# Side-chain changes in a minibinder against an Oleiphilus protease-like domain

The target was a putative ATP-dependent zinc protease domain-containing protein from an unclassified Oleiphilus, possibly just one domain of it. Its site combined a partly hydrophobic patch with an arginine-rich loop, and the binder was a helical miniprotein of 65 residues.

Target sequence: MSHDNFSKNGNLSEEQTIVGSSFAKYLDGKILLGAVEYADLPGLHLFNVQVRVDTGANNSSLHVENIEYEERDNETWVSFDLPKDVFPDRRASRRSAKLVDKRLVKTNNEAKEKRCLIEASVCIGKSHWTIPITLTDRSNMRYPMLLGRTAMAGRALVDPESEYIQSAYRMSVNYA

Starting binder: QTPEEIEAKADQVLKDMVINLKETKDDFDYYTKHFINILQRLGASDKIIERLVKKYRKEWEKSQQ

This is the structural model for those sequences.
Amino acid sequence: MSHDNFSKNGNLSEEQTIVGSSFAKYLDGKILLGAVEYADLPGLHLFNVQVRVDTGANNSSLHVENIEYEERDNETWVSFDLPKDVFPDRRASRRSAKLVDKRLVKTNNEAKEKRCLIEASVCIGKSHWTIPITLTDRSNMRYPMLLGRTAMAGRALVDPESEYIQSAYRMSVNYA
Amino acid sequence: QTPEEIEAKADQVLKDMVINLKETKDDFDYYTKHFINILQRLGASDKIIERLVKKYRKEWEKSQQ
Repeated sequence: MSHDNFSKNGNLSEEQTIVGSSFAKYLDGKILLGAVEYADLPGLHLFNVQVRVDTGANNSSLHVENIEYEERDNETWVSFDLPKDVFPDRRASRRSAKLVDKRLVKTNNEAKEKRCLIEASVCIGKSHWTIPITLTDRSNMRYPMLLGRTAMAGRALVDPESEYIQSAYRMSVNYA
Repeated sequence: QTPEEIEAKADQVLKDMVINLKETKDDFDYYTKHFINILQRLGASDKIIERLVKKYRKEWEKSQQ
């Protein structure tokens, strides 16, 4: 993209001074994310999922239900339901993925919960990469998905005053 | 990115999409527009998209027999 098409008028000033605009969707190869974005998880057949961008969380999480484990060819797999009220556009409810890690975490009532970690491909804007993401069976999540630091490190910059920065880019690509 | 790098990324995305479809017998055609949209955003040409969607649709159909 040649910036010499811009004079010293407001267009150049807008690109250089306005955070969160369509001109500021990427900075030095990193994706710019607002506080909330839409993500696709194509390997899970999830599209246009609202995701909270959360620099205060180490791990990403996905709201699922009915987590079960099974062995397939000497590998542990996890299967789970995508709740219809959380993912209203899903067709089949069941999904499966390879288990990457399984760890016990304390809950507020001192009981330990098993949490699955899987790897999932994620698409936000023009960016596609693989993230570690935990599966959580909690009904009080405000958003179906949370994007944590392990997914963002080295890849993203966060603008906390903006939302859905990448959705405007998605609309441009869809109409082009 | 080179055309080869774009195609490899697009292939991996479609491969990931098809894995769960094979198990759930879900409708490949229902998701085709979503597949195409993602591949376009990744920079894949119409020729690459057509080839890859055809490839993985055949693989999905084979798994449903």

The binder's first two helices met the patch around the target's Pro42, His45 and Phe47, with the start of helix 2 reaching the loop from Asp89 to Ala92. All structures and changes in binding came from calculation, with nothing measured. Each round was built on the best design so far, called the current lead, and compared with it.

## Helix 3 and the start of helix 2

Round 1 made Gln64→Leu, which was predicted to bind better. This position lay at the end of the binder's helix 3, and neither side chain kept a steady hold on the target, so the contacts did not explain the gain. Leu64 was carried forward.

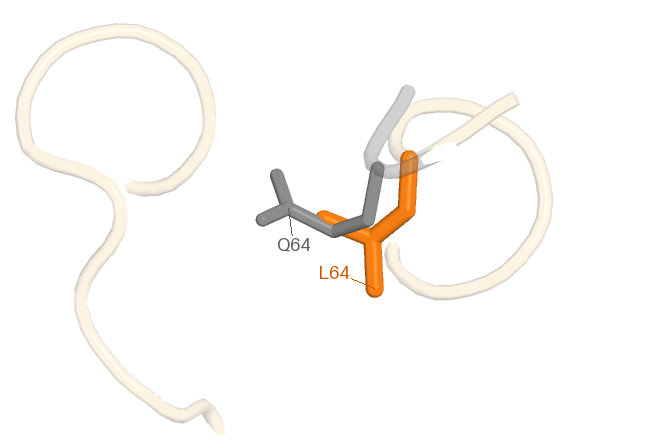
Gln64→Leu, with no target residue near enough to draw; close-ups show old side chains in gray, new ones in orange and target residues in blue. Only one of the repeated predictions is pictured each time, with dashes for its possible hydrogen bonds; the text follows the consensus of the predictions, so the two can differ.

Round 2 combined Tyr30→Ser and Lys33→Tyr, and the modelled interaction got weaker. The binder's Tyr30 had rested against the target's Arg91 and hydrogen-bonded to the Asp89 backbone. Serine still touched Arg91 and hydrogen-bonded to it, but lost the Asp89 link. Tyr33 only grazed the target's Val173 and Ala176, so its ring probably added little. Both substitutions were dropped.

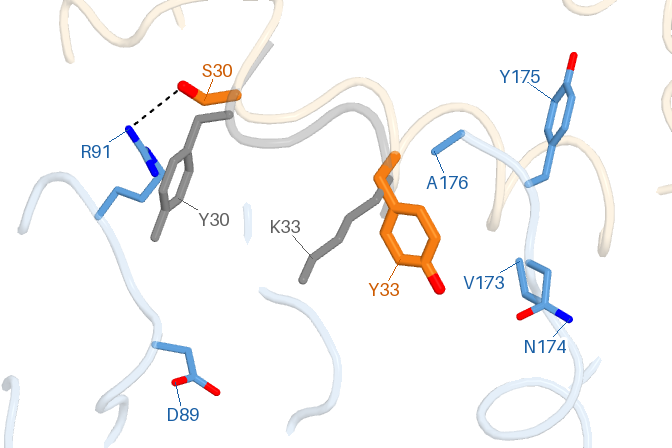
Tyr30→Ser and Lys33→Tyr with the target's Asp89, Arg91, Val173 and Ala176.

In round 3, Asp26→Leu was predicted to be very harmful. Early in the binder's helix 2, aspartate had hydrogen-bonded to the backbone of the target's Ala92. Leucine still touched Ala92 but could not form that bond. It also removed a negative charge beside an arginine-rich loop, a plausible reason for the large loss. Asp26 stayed.

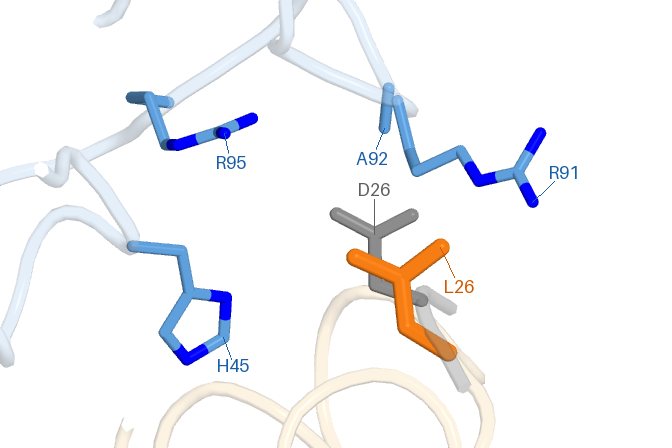
Asp26→Leu with the target's His45, Arg91, Ala92 and Arg95.

## Helix 2 and its flanking loops

Round 4 paired Glu23→Gln with Leu42→Arg, one in each loop flanking helix 2, and was disfavored by the calculation. Gln23 exchanged a salt bridge with the target's Arg72 for a hydrogen bond to Ser96. Arg42 lay against the target's His128, which leucine had only brushed, while the binder's Val13 and Asp16 lost contacts with His128 and Ser121, respectively. The loss could not be assigned to either substitution, and neither was kept.

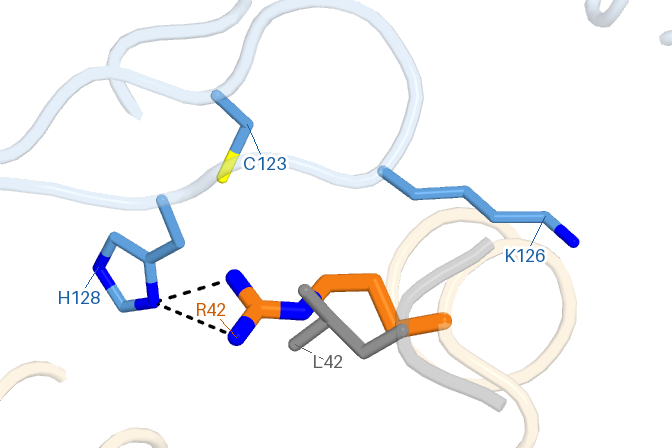
Leu42→Arg with the target's Cys123, Lys126 and His128.

With Tyr30→Asp and Arg41→Lys in round 5, the design was predicted to bind far worse. No reliable bound arrangement emerged, so the new contacts were unknown. In the current lead, the binder's Arg41 formed a salt bridge with the target's Asp40, hydrogen-bonded to the Gly125 backbone and leaned on Tyr169. Lysine retains the charge but lacks arginine's broad hydrogen-bonding group. That may have mattered, as might removing the Tyr30 ring, and the pair was discarded.

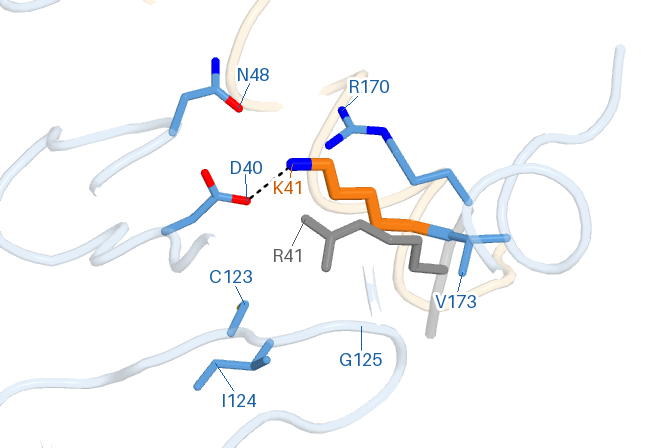
Arg41→Lys with the target's Asp40, Gly125 and Arg170.

Round 6 made Arg41→Thr alone, and the modelled interaction got much weaker. The short threonine skimmed the target's Gly125, Lys126 and Arg170, without the Asp40 salt bridge, the backbone hydrogen bond or the Tyr169 packing. The binder's Ile38 also lost touch with the target's Pro42. Arginine's reach and bonding apparently outweighed any repulsion from the target's nearby Arg170, and it was retained.

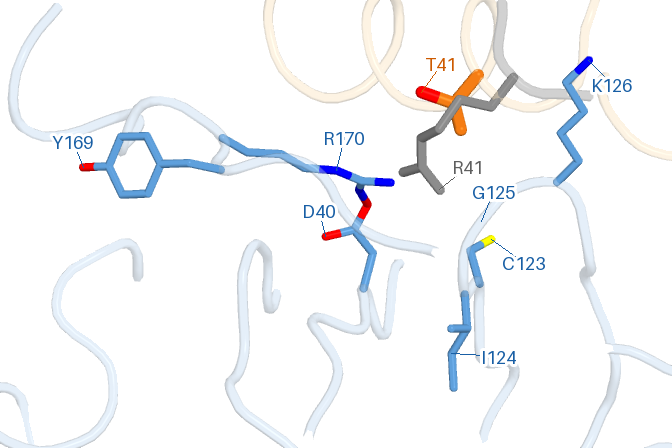
Arg41→Thr with the target's Asp40, Gly125, Lys126, Tyr169 and Arg170.

Tyr31→Ile and Asn37→His, in round 7, were strongly disfavored by the calculation. The binder's Tyr31 had packed against the target's His45 and Phe47, whereas isoleucine reached only His45. His37 lost asparagine's faint contact with the target's Arg170. Giving up Phe47 without adding a polar interaction may have been costly, though the pairing left this uncertain. Neither went forward.

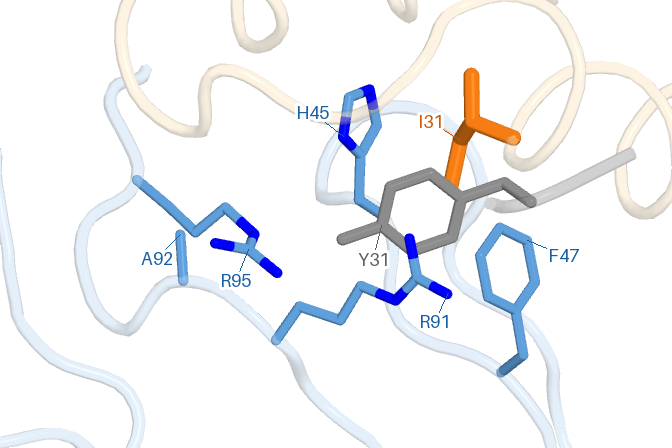
Tyr31→Ile with the target's His45, Phe47 and Arg91.

Round 8 introduced His34→Lys and Arg41→Leu, a combination predicted to bind far worse. The complex could not be modelled with confidence. The binder's His34 had sat against the target's Phe47, an aromatic surface that a flexible, charged lysine might suit poorly. Leucine at 41 could supply none of arginine's polar bonds, consistent with the threonine result. The current lead stood.

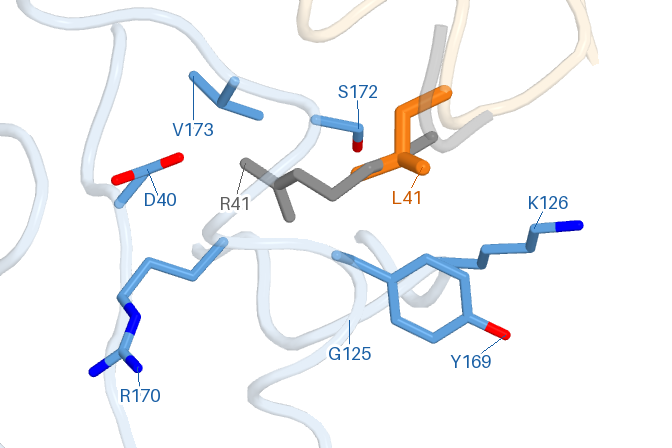
Arg41→Leu with the target's Asp40, Gly125, Tyr169 and Arg170.

In round 9, Asp27→Gly with Leu42→Gln was predicted to be harmless, with no clear gain. Glycine gave up a glancing contact with the target's Arg91, while Gln42 touched and hydrogen-bonded to His128. Elsewhere, the binder's Ile19 gained contact with the target's Trp77, but its Asp16 and Asp26 lost their hydrogen bonds to Ser121 and Ala92. Gains and losses may have cancelled, and the pair was not adopted.

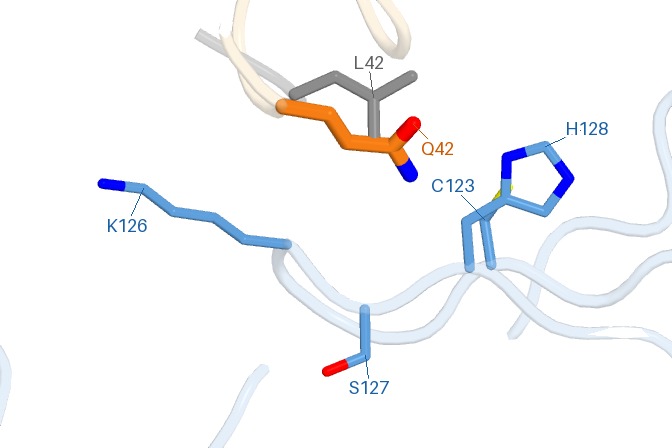
Leu42→Gln with the target's Cys123, Lys126 and His128.

The modelled interaction got weaker in round 10, with Asp26→Glu and His34→Met. Glu26 preserved the charge and the bond to the target's Ala92, adding another to His45, and Met34 still packed against Phe47. The binder's Tyr30, however, lost its bond to the target's Asp89. The longer acid or the missing histidine ring may have altered the fit, and both substitutions were set aside.

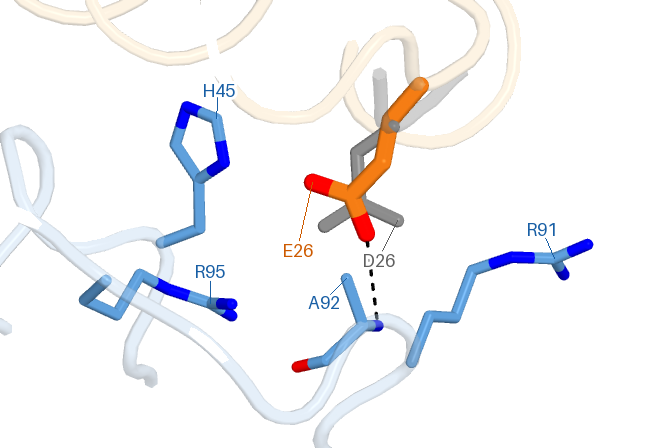
Asp26→Glu with the target's His45, Arg91 and Ala92.

Round 11 shortened a loop side chain with Glu23→Asp, and predicted binding was essentially unchanged. Aspartate kept the salt bridge to the target's Arg72 and hydrogen-bonded to Ser96, while the binder's Asp16 lost its bond to Ser121. Either acid seemed to fit, and the current lead kept glutamate.

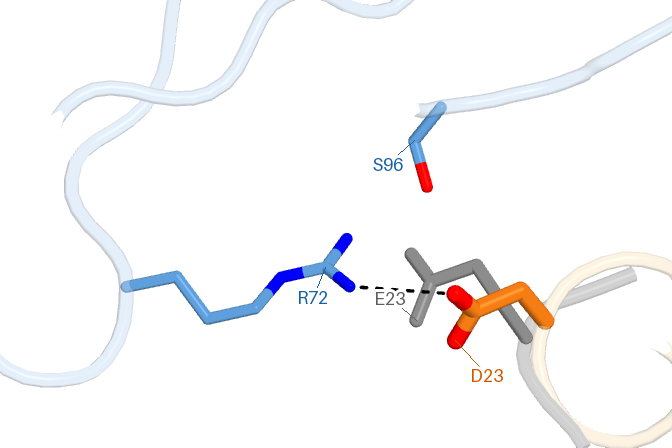
Glu23→Asp with the target's Arg72 and Ser96.

Lys33→Trp and His34→Val, in round 12, were predicted to be very harmful. There was no trustworthy model of the complex. The binder's Lys33 had made no lasting target contact, while His34 had covered the target's Phe47. Valine is shorter and less suited to a helix, and tryptophan adds considerable bulk, so either could have disturbed this face. Both were dropped.

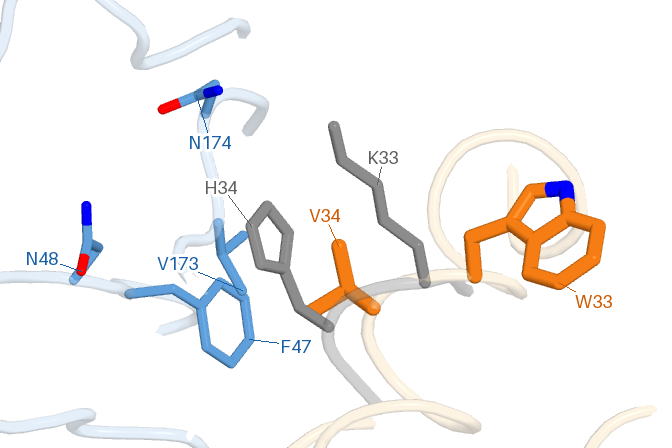
Lys33→Trp and His34→Val with the target's Phe47, Asn48, Val173 and Asn174.

Round 13 combined Glu23→Ile with Leu42→Pro, and the design was predicted to bind far better. Neither new residue touched much: Ile23 gave up the salt bridge to the target's Arg72 and grazed His45, while Pro42 brushed Lys126. The whole binder shifted, bringing its Gln12 onto the target's His128, Met17 onto Phe47 and Ile19 onto Trp77, while its Asp26 left Ala92. The gain may have come from this reseating of helix 1, perhaps aided by proline restricting the backbone after helix 2. Neither substitution could be credited alone, and both joined the current lead.

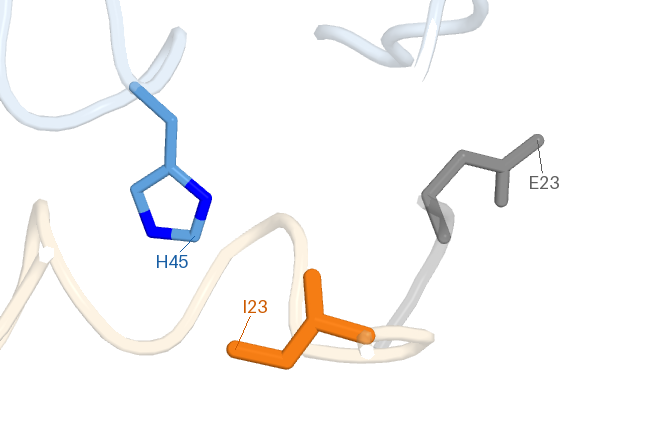
Glu23→Ile with the target's His45, the old binder overlaid on the new pose.

## Around the target's His45, Trp77 and arginine-rich loop

Tyr30→Ile with Tyr31→Asp, in round 14, was favored by the calculation. Ile30 lost tyrosine's packing against the target's Arg91. Asp31 gave up contacts with Arg91 and Arg95 but still touched His45 and Phe47, adding a hydrogen bond to His45 and a salt bridge to Arg90. The binder's Asp16 also gained a bond to the target's His128, and its Tyr56 reached His45. Unlike the earlier isoleucine at 31, aspartate complemented the positive loop, which may explain the gain, although it was never tested alone. Both substitutions were carried forward.

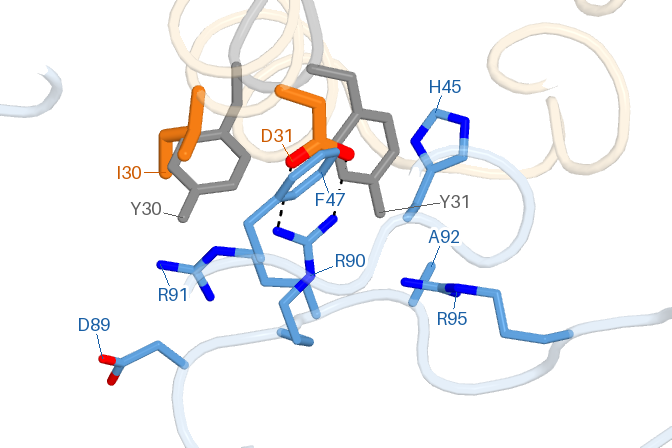
Tyr30→Ile and Tyr31→Asp with the target's His45, Phe47, Arg90 and Arg91.

Round 15 reversed a charge with Asp26→Lys, and the modelled interaction got much weaker. Aspartate had by then formed a salt bridge with the target's Arg91, whereas lysine found no steady partner. The binder moved, and its Arg41 lost the target's Gly125 and Tyr169. Together with the leucine result, this suggested that negative charge mattered at 26, so aspartate remained.

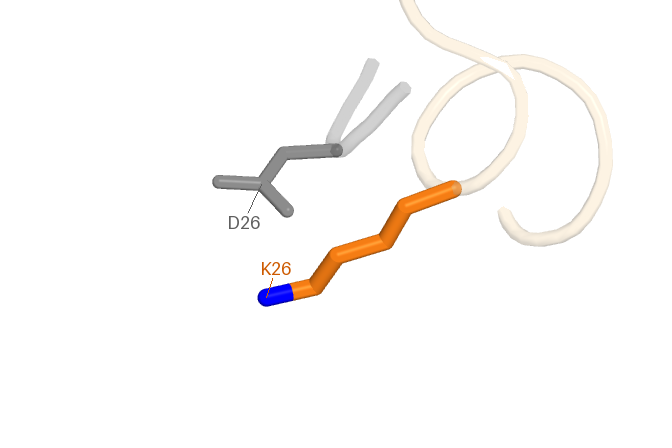
Asp26→Lys, the old binder overlaid on the new pose, with no target residue near enough to draw.

In round 16, Ile19→Leu was predicted to bind far worse. Isoleucine, in the binder's helix 1, had packed against the target's Trp77, and the leucine variant gave no dependable placement. Because these side chains share size and hydrophobicity, the position of the branch may have mattered, though no new contacts could confirm it. Ile19 was kept.

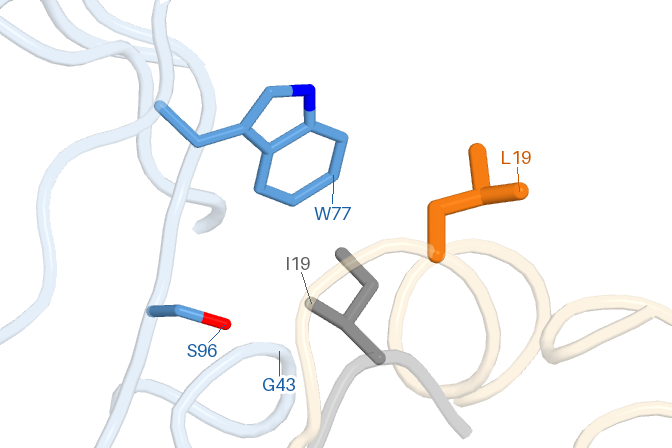
Ile19→Leu with the target's Gly43, Trp77 and Ser96.

Round 17 made Thr24→Met and Asp31→Pro, which the calculation strongly disfavored. In a shifted pose, Met24 packed against the target's His45, Arg91, Ala92 and Arg95, much more than threonine had reached. Pro31 touched the target's Tyr175 but lost aspartate's links to His45, Phe47 and Arg90, and the binder's Gln12 and Val13 left His128. Proline may also have distorted helix 2. The pair was not kept.

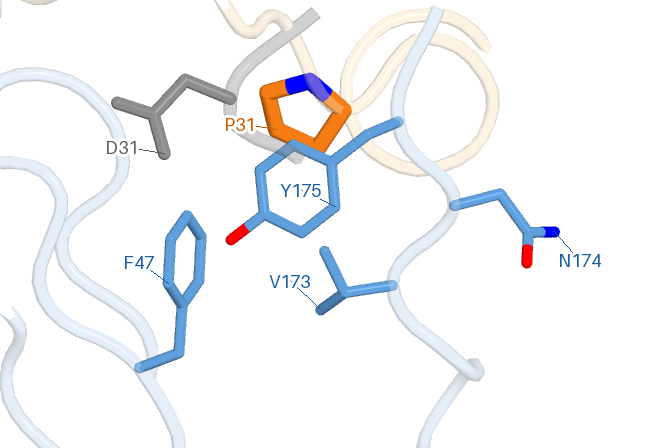
Asp31→Pro with the target's Phe47, Val173 and Tyr175, the old binder overlaid on the new pose.

## What the predictions favored at this site

The best design came from round 14 and carried Glu23→Ile, Tyr30→Ile, Tyr31→Asp, Leu42→Pro and Gln64→Leu. It was predicted to bind far better than the start, with a confidently modelled interface.

Its sequence: QTPEEIEAKADQVLKDMVINLKITKDDFDIDTKHFINILQRPGASDKIIERLVKKYRKEWEKSLQ

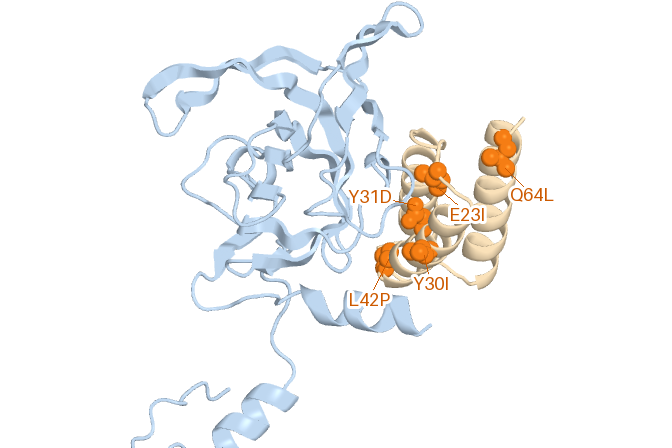
The final complex, with the target in pale blue, the binder in pale orange and side chains differing from the start as orange spheres.

The predictions favored a binder with nonpolar side chains over the target's central patch: Val13, Met17 and Ile38 around the target's Pro42 and Phe47, and isoleucine at 19 against Trp77. They also favored keeping the binder's His34 on Phe47, although it was only replaced in pairs. The binder's Asp16 and Asn20, never varied, added hydrogen bonds along this surface.

Charge complemented both ends of helix 2. The binder's Asp26, Asp27 and Asp31 faced the target's Arg90 and Arg91, while its Arg41 linked Asp40 and the Gly125 backbone. Ile23 and Pro42 in the binder's loops were favored as a pair, despite little direct contact.

The calculations argued against replacing the binder's Arg41, putting leucine or lysine at 26, swapping Ile19 for leucine and, less certainly, placing proline at 31.